The target was U6 snRNA-associated Sm-like protein LSm8.

Target sequence: MFSLIQLSGTVAVITSDGRMIVGTLKGFDQTINLILDESHERVFSSSQGVEQVVLGLYIVRGDNVAVIGEIDEETDSALDLGNIRAEPLNSVAH

Starting nanobody, numbered sequentially along the chain: QVQLQESGGGLVQAGGSLRLSCAASGRTSDNFVMGWFRQAPGKEREFVAAVLRSADSSYYADSVKGRFTISRDNAKNTVFLQMNSLKPEDTAVYYCAGGDFPNRLKSSDEYDYWGKGTQVTVSS

Folding the sequences together gives this model.
Amino acid sequence: MFSLIQLSGTVAVITSDGRMIVGTLKGFDQTINLILDESHERVFSSSQGVEQVVLGLYIVRGDNVAVIGEIDEETDSALDLGNIRAEPLNSVAH
Amino acid sequence: QVQLQESGGGLVQAGGSLRLSCAASGRTSDNFVMGWFRQAPGKEREFVAAVLRSADSSYYADSVKGRFTISRDNAKNTVFLQMNSLKPEDTAVYYCAGGDFPNRLKSSDEYDYWGKGTQVTVSS
């Protein structure tokens, strides 16, 4: 089983409904609900740059977590989000 | 449903301390979050602190970190806010708030249950 205790710093979470939420992992519980600080959602579209919607201190339900991973802050800070175009993620099927 | 009742407000000199209590009655889930918001005259209601039962963790607004401590007595469904080193800008009506799994923890819109509020006045 992957241990969330080893995660630190900034993480990206892909939710089952296709949202990408980025924030600092501050904690989690036994049902893997994730507590993210200073978080935002990255909204992708084919016609506009990535929109960052501020969420602040945000809790993601464990049953809505599809993927979680650490962000390399140096690589991420070099991205030009205003120039990225991509199709939105589809909802994850059961 | 859930009812919330605050107590412990009052008048205190700057540098002083107060302890607020909020008792919850009714059924709550394991994902029920309780916290405190405050509202000064002419200002919007702002987040102060919240405690998460499931994660046994506490979160604070930047303006109160290090001075305020939120705690929970799970046996009594009661939440406390210990306020130390009080400043005149802490003067406000303090509201206990509760909700079933608020995603945006610091957003008042995510909380469904509210107490009537208790006045805290800090004199210089």
């Amino acid at each position: 089983m992957f241990s969330l205790i080893q995660l630190s710093g900034t993480v990206a979470v892909i939710t089952s409904d296709g949202r990408m939420i980025v924030g600092t992992l501050k904690g989690f519980d036994q049902t893997i609900n994730l507590i993210l600080d200073e978080s935002h959602e990255r909204v992708f579209s084919s016609s506009q740059g990535v929109e960052q919607v501020v969420l602040g201190l945000y809790i993601v339900r464990g049953d809505n977590v599809a993927v979680i991973g650490e962000i390399d802050e140096e690589t991420d800070s070099a991205l030009d989000l205003g120039n990225i175009r991509a199709e939105p993620l589809n909802s994850v099927a059961h | 449903q859930v009812q919330l009742q605050e107590s412990g407000g009052g008048l205190v000199q700057a540098g002083g301390s107060l302890r607020l209590s909020c008792a919850a009655s009714g059924r709550t889930s394991d994902n029920f979050v309780m916290g405190w918001f405050r509202q000064a005259p002419g200002k919007e209601r702002e987040f102060v602190a919240a405690v998460l039962r499931s994660a046994d963790s506490s979160y604070y607004a930047d303006s109160v970190k290090g001075r305020f401590t939120i705690s929970r007595d799970n046996a009594k469904n009661t939440v406390f806010l210990q306020m130390n080193s009080l400043k005149p800008e802490d003067t406000a009506v303090y509201y206990c708030a509760g909700g079933d799994f608020p995603n945006r923890l610091k957003s008042s819109d995510e909380y469904d249950y509210w107490g009537k509020g208790t006045q805290v006045t800090v004199s210089s």

All structures and binding outcomes here were computed, not measured.

## Candidate 1

When the binder took L to H at position 52, S to I at 54, F to N at 101 and R to P at 104, the prediction was looser binding than the starting baseline. No reliable pose emerged. In CDR2, L52 had packed against target I35 and I59, and S54 had hydrogen-bonded to target D29. In CDR3, F101 had covered target N33, I59, V60 and R61, while R104 lay against target Y58. Losing both greasy surface and a hydroxyl plausibly hurt.

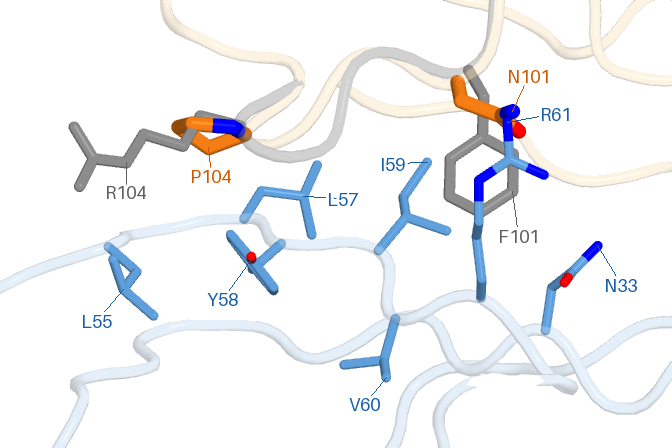
F to N at 101 and R to P at 104, overlaid on the baseline pose near target Y58, I59 and R61, with old side chains gray, new ones orange and target residues blue. In every panel, a dashed line is a polar contact in that particular model; the text follows the consensus of the predictions, so the two can differ.

## Candidate 2

The variant with Y to H at position 59 and P to R at 102 was predicted to lose much of its affinity. Its placement was uncertain. Binder Y59 had rested on target I35 and L57, a hydrophobic pair that the smaller, more polar histidine may cover poorly. Binder P102 had only grazed target I59, but replacing proline could also have altered the loop's shape.

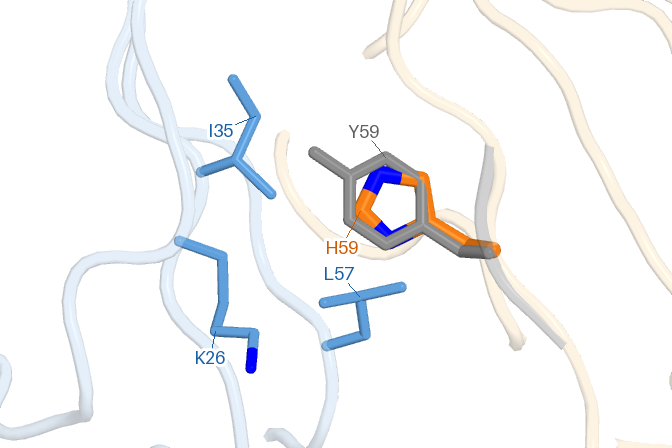
Y to H at 59, overlaid on the baseline pose beside target K26, I35 and L57.

## Candidate 3

With F to Y at position 101, P to K at 102, N to Y at 103 and S to E at 108, the binder was expected to bind far less avidly. It found no dependable pose. Binder N103 had packed on target Y58 and hydrogen-bonded to the backbone of target I59, whereas S108 had no steady contact. Bulkier residues at 101 to 103 may have disturbed CDR3's fit against that strand.

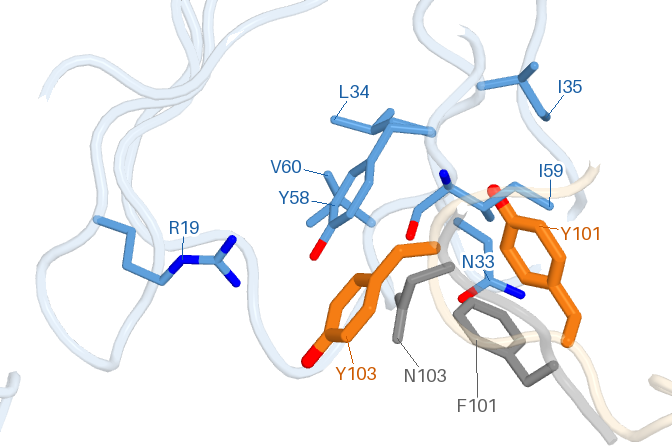
N to Y at 103 and F to Y at 101, overlaid on the baseline pose near target N33, Y58 and I59.

## Candidate 4

Engineered into the baseline, L to F at position 52, S to Y at 54, Y to W at 59 and F to W at 101 loosened predicted binding. Each enlarged a residue that already touched the target, and no trustworthy pose resulted. Aromatic rings can bury more surface, but these may have crowded the area around target D29, I35 and I59.

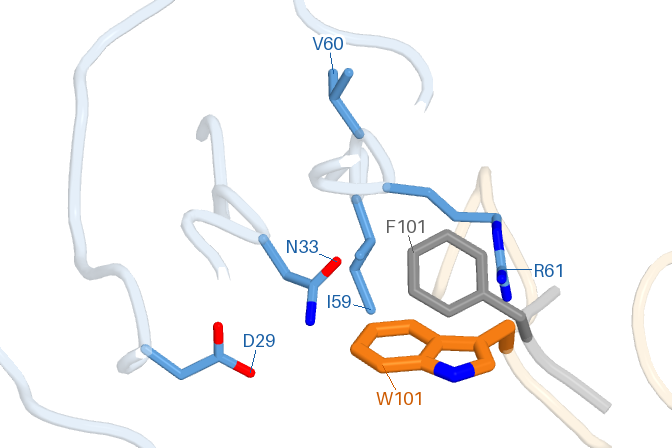
F to W at 101, with target N33, I59, V60 and R61.

## Candidate 5

Consider L to E at position 52, S to E at 54, Y to Q at 59 and L to Y at 105, which sharply worsened predicted binding. The pose was unresolved, but the old contacts suggested mismatches: one glutamate replaced a leucine facing target I35 and I59, and another replaced the partner of acidic target D29. Binder L105 had packed on target L57 and shared a backbone hydrogen bond with it.

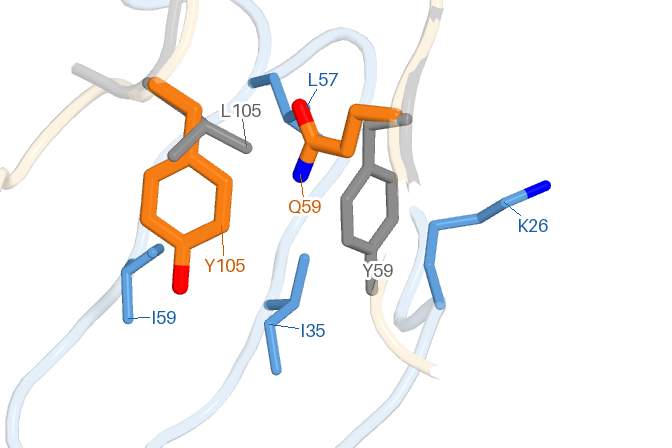
Y to Q at 59 and L to Y at 105, overlaid on the baseline pose near target I35, L57 and I59.

## Candidate 6

Introducing Y to E at position 59, F to W at 101, N to A at 103 and L to F at 105 gave much looser predicted binding. The binder could not be placed with confidence. Glutamate seemed a poor partner for target I35 and L57, and alanine offered little to pack against target Y58, though neither change was tested alone.

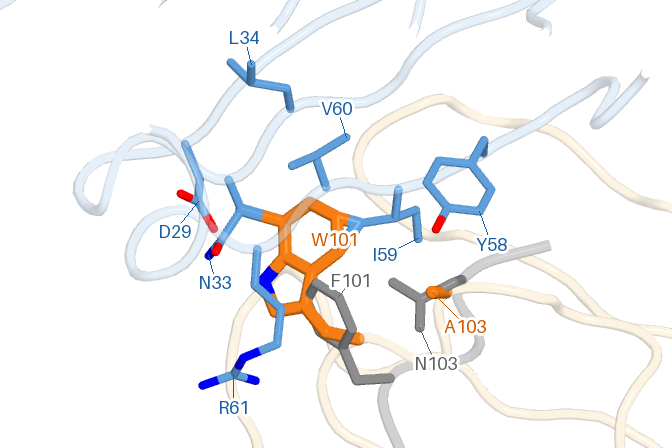
F to W at 101 and N to A at 103, with target N33, Y58, I59 and R61.

## Candidate 7

The variant with A to I at position 55 and P to V at 102 gained greatly in predicted affinity. In CDR2, A55 had only brushed target D29 and I35, whereas isoleucine packed across target G27, F28, D29, N33 and I35, apparently filling unused space. V102 made a backbone hydrogen bond to target R61, and N31 in CDR1 now packed on that arginine. Binder F101 lost its packing on target N33, I59 and V60, so those contacts seemed dispensable. Both changes entered the baseline.

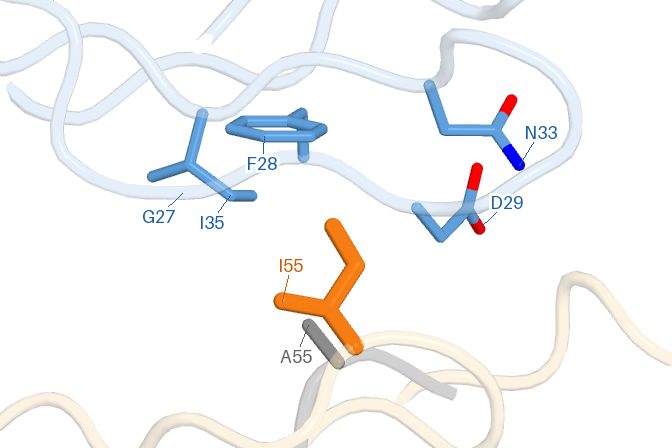
A to I at 55, with target G27, F28, D29, N33 and I35.

## Candidate 8

With L to V at position 52, D to E at 56, N to L at 103 and K to R at 106, the binder was expected to bind more avidly. L103 gave up asparagine's side-chain hydrogen bond but kept the backbone pairing with target I59, and packed on both target Y58 and I59. R106 stayed against target L57 and added a salt bridge to target D37. These gains probably outweighed the thinner contact of V52 with target I35 and I59. Position 56 made no steady contact before or after. All four changes were carried forward.

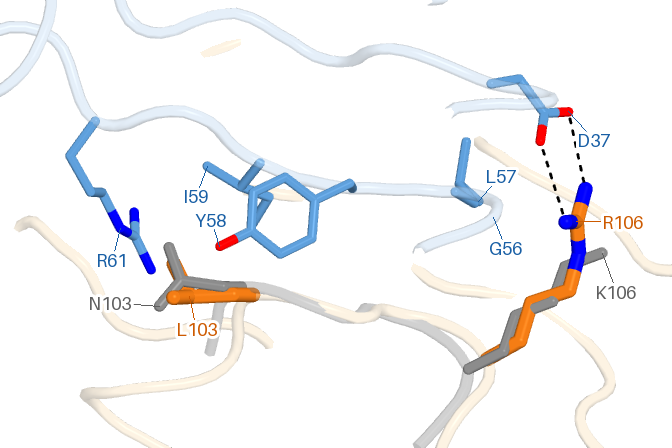
N to L at 103 and K to R at 106, with target D37, L57, Y58 and I59.

## Candidate 9

Built into the new baseline, N to Y at position 31, Y to W at 59, L to E at 103 and R to W at 106 greatly loosened predicted binding. No credible pose remained. Tryptophan at 106 could not replace the salt bridge to target D37, and glutamate brought charge where leucine had covered target Y58 and I59. The larger residues at 31 and 59 also altered side chains that had touched the target.

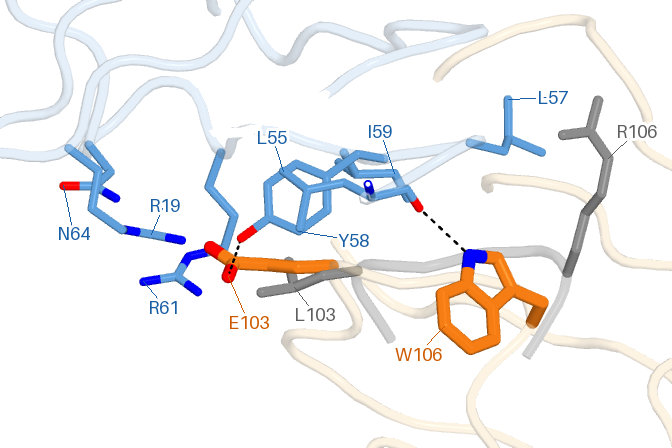
L to E at 103 and R to W at 106, with target L57, Y58 and I59.

## Candidate 10

Next came L to D at position 103 and L to W at 105, which markedly worsened predicted binding. The model settled on no firm pose. These binder leucines had paired their backbones with target I59 and L57 while covering the stretch from L57 to I59. Aspartate is costly to bury and tryptophan needs more room, so either could have unseated the pairing.

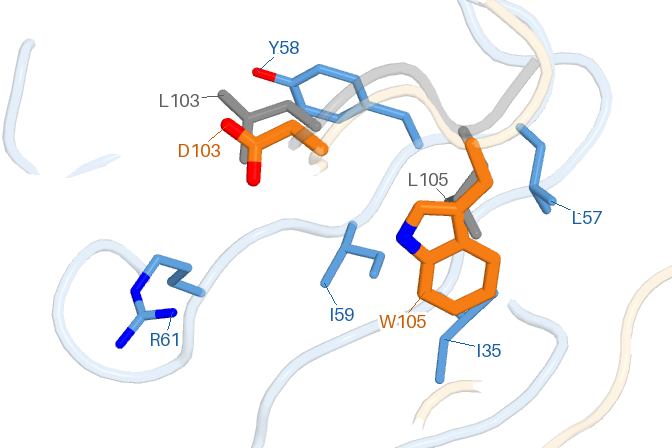
L to D at 103 and L to W at 105, with target I35, L57, Y58 and I59.

## Candidate 11

When Y to M at position 59 and R to L at 104 were introduced, predicted binding became far looser. The pose was again in doubt. Methionine lacked the flat ring that had rested on target I35 and L57, and leucine lacked the reach of the arginine lying against target Y58. Hydrophobic character alone was apparently not enough at one or both sites.

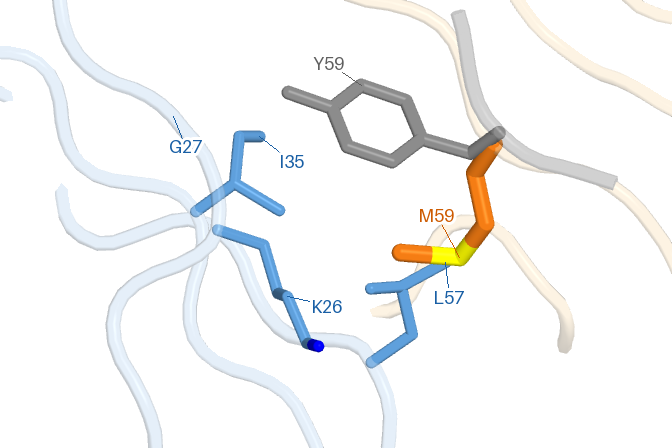
Y to M at 59, overlaid on the baseline pose beside target K26, I35 and L57.

## Candidate 12

The variant with S to G at position 54, I to V at 55, V to L at 102 and R to D at 106 suffered a large predicted loss of affinity. It had no reliable pose. Glycine removed the hydroxyl that bonded to target D29, valine shortened the side chain covering target G27 and its neighbors, and aspartate would be expected to repel target D37. The effect of leucine at 102, whose predecessor bonded through its backbone, was unclear.

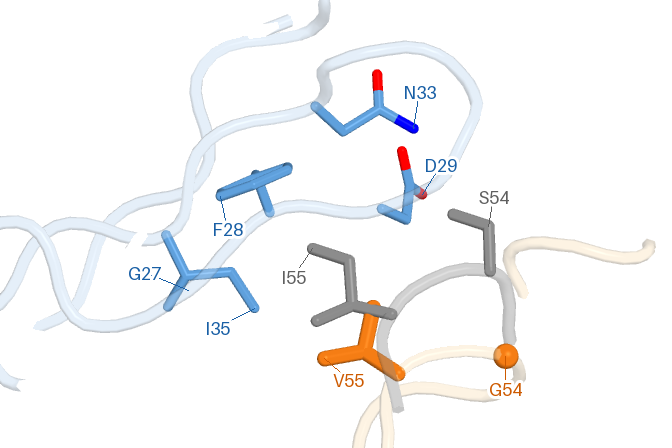
I to V at 55 and S to G at 54, with target G27, F28, D29 and I35.

## Candidate 13

With T to I at position 28, S to T at 54, F to E at 101 and S to E at 107, the binder was predicted to bind more avidly. T54 kept serine's hydrogen bond and packing with target D29. Positions 28, 101 and 107 had no steady target contact before or after. Binder Y59, though unchanged, gained packing on target K26 and a hydrogen bond to its backbone. A subtle shift in fit may have helped, but the contacts did not show which change was responsible. All four joined the baseline.

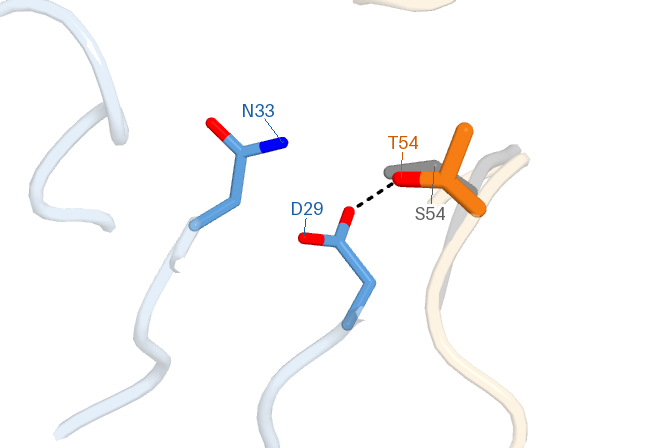
S to T at 54, with target D29 and N33.

## Candidate 14

Engineered into that baseline, T to K at position 54, S to Y at 57, L to R at 103 and R to S at 104 loosened predicted binding substantially. K54 still touched target D29 but lost the hydrogen bond, despite its complementary charge. Binder Y57 packed on target G27, giving up serine's bond to the target K26 backbone. R103 kept its backbone pairing but stopped packing on target I59 and sat near target R19, a likely repulsion. S104 scarcely reached target Y58.

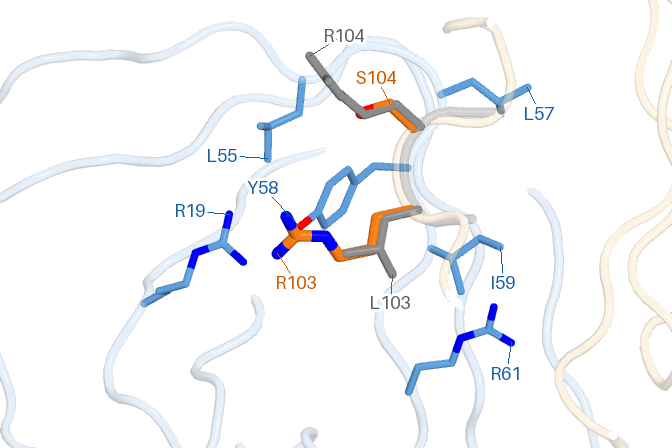
L to R at 103 and R to S at 104, with target R19, Y58 and I59.

## Candidate 15

Consider Y to F at position 59, D to Y at 100, L to F at 103 and L to H at 105, which severely worsened predicted binding. No convincing pose was found. Phenylalanine at 59 lacked the hydroxyl to bond with the target K26 backbone, and rings at 103 and 105 may have fitted target L57 to I59 less well than leucines. Binder D100 had only skimmed target R61.

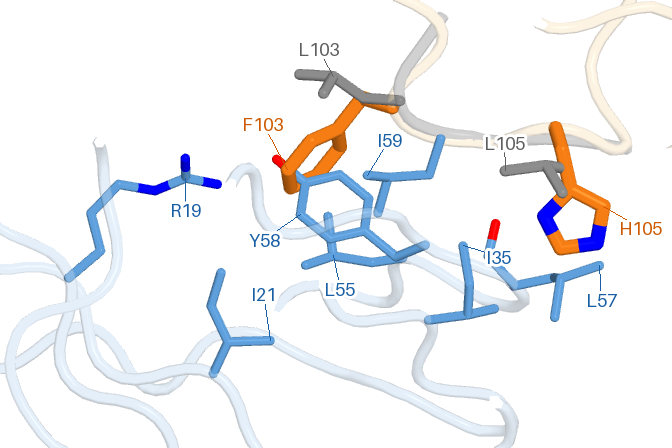
L to F at 103 and L to H at 105, overlaid on the baseline pose near target L57, Y58 and I59.

## Candidate 16

Introducing R to Y at position 104 and L to A at 105 gave far looser predicted binding. The binder's position became uncertain. Alanine could still form a backbone hydrogen bond in principle, but was probably too short to cover target L57 and I59. Whether tyrosine could replace arginine against target Y58 remained unknown.

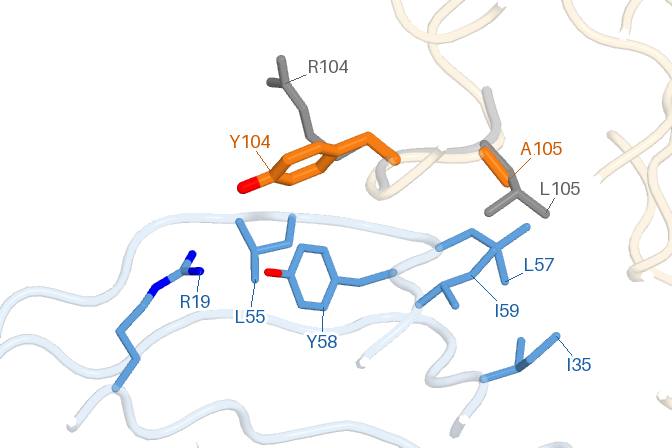
R to Y at 104 and L to A at 105, with target I35, L57, Y58 and I59.

## Candidate 17

The variant with V to Y at position 102, L to Y at 103, L to I at 105 and R to N at 106 was predicted to lose affinity heavily. It yielded no dependable pose. Neutral asparagine could not form the salt bridge to target D37. The other changes reshaped the residues whose backbones had bonded to target R61, I59 and L57, possibly straining that arrangement.

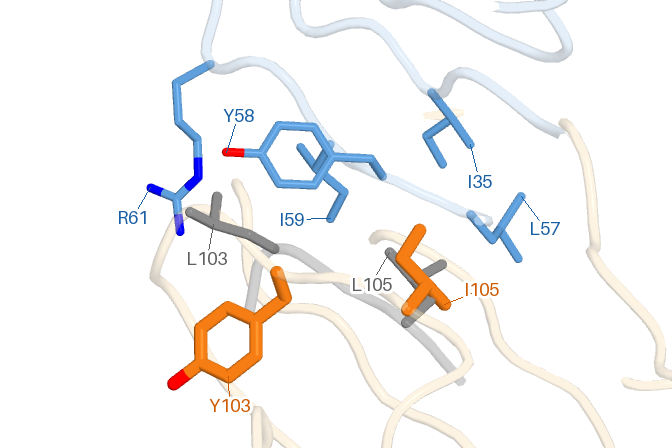
L to Y at 103 and L to I at 105, with target L57, Y58, I59 and R61.

## Candidate 18

With T to H at position 54, Y to F at 59, L to M at 105 and R to Y at 106, the binder was expected to bind less avidly. H54 hardly touched target D29, and F59 kept its packing but lost the bond to the target K26 backbone. M105 retained leucine's contacts and added target I35. Y106 packed on target G56 and L57 but traded the D37 salt bridge for a hydrogen bond. Binder I55 also left target N33. The added packing apparently did not repay these losses.

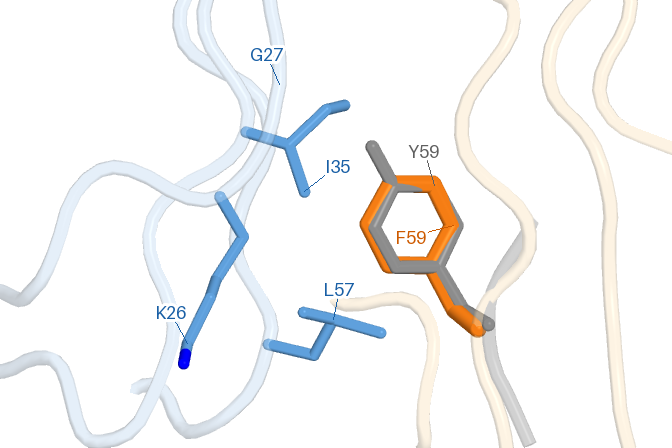
Y to F at 59, with target K26, G27, I35 and L57.

## What the predictions favored

The best design was candidate 13, which included the changes from candidates 7 and 8. It had a confidently modelled interface and was predicted to bind far better than the start.

Final sequence: QVQLQESGGGLVQAGGSLRLSCAASGRISDNFVMGWFRQAPGKEREFVAAVVRTIESSYYADSVKGRFTISRDNAKNTVFLQMNSLKPEDTAVYYCAGGDEVLRLRESDEYDYWGKGTQVTVSS

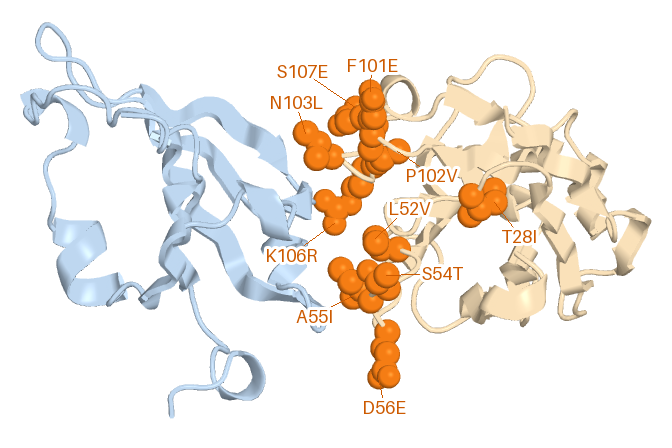
The final complex, with the target pale blue, the binder pale orange and side chains differing from the start as orange spheres.

Changes always came in groups, so each preference is an inference. In CDR3, the predictions favored backbone pairing with target L57 and I59, with leucines at binder 103 and 105 covering that strand. Arginine at 104 lay against target Y58, and arginine at 106 paired with target D37. Binder V102 and N31 held target R61.

In CDR2, they favored a small hydroxyl side chain at 54 for target D29, and isoleucine at 55 to cover target G27 through D29, N33 and I35. Serine at 57 and tyrosine at 59 bonded to the target K26 backbone, with the tyrosine ring also covering target I35 and L57.

The predictions argued against charge or aromatic bulk at 103, loss of the positive charge at 106, and loss of the hydroxyls at 54 and 59. Every candidate that replaced binder Y59, R104 or L105 fared worse, and those residues seem best kept.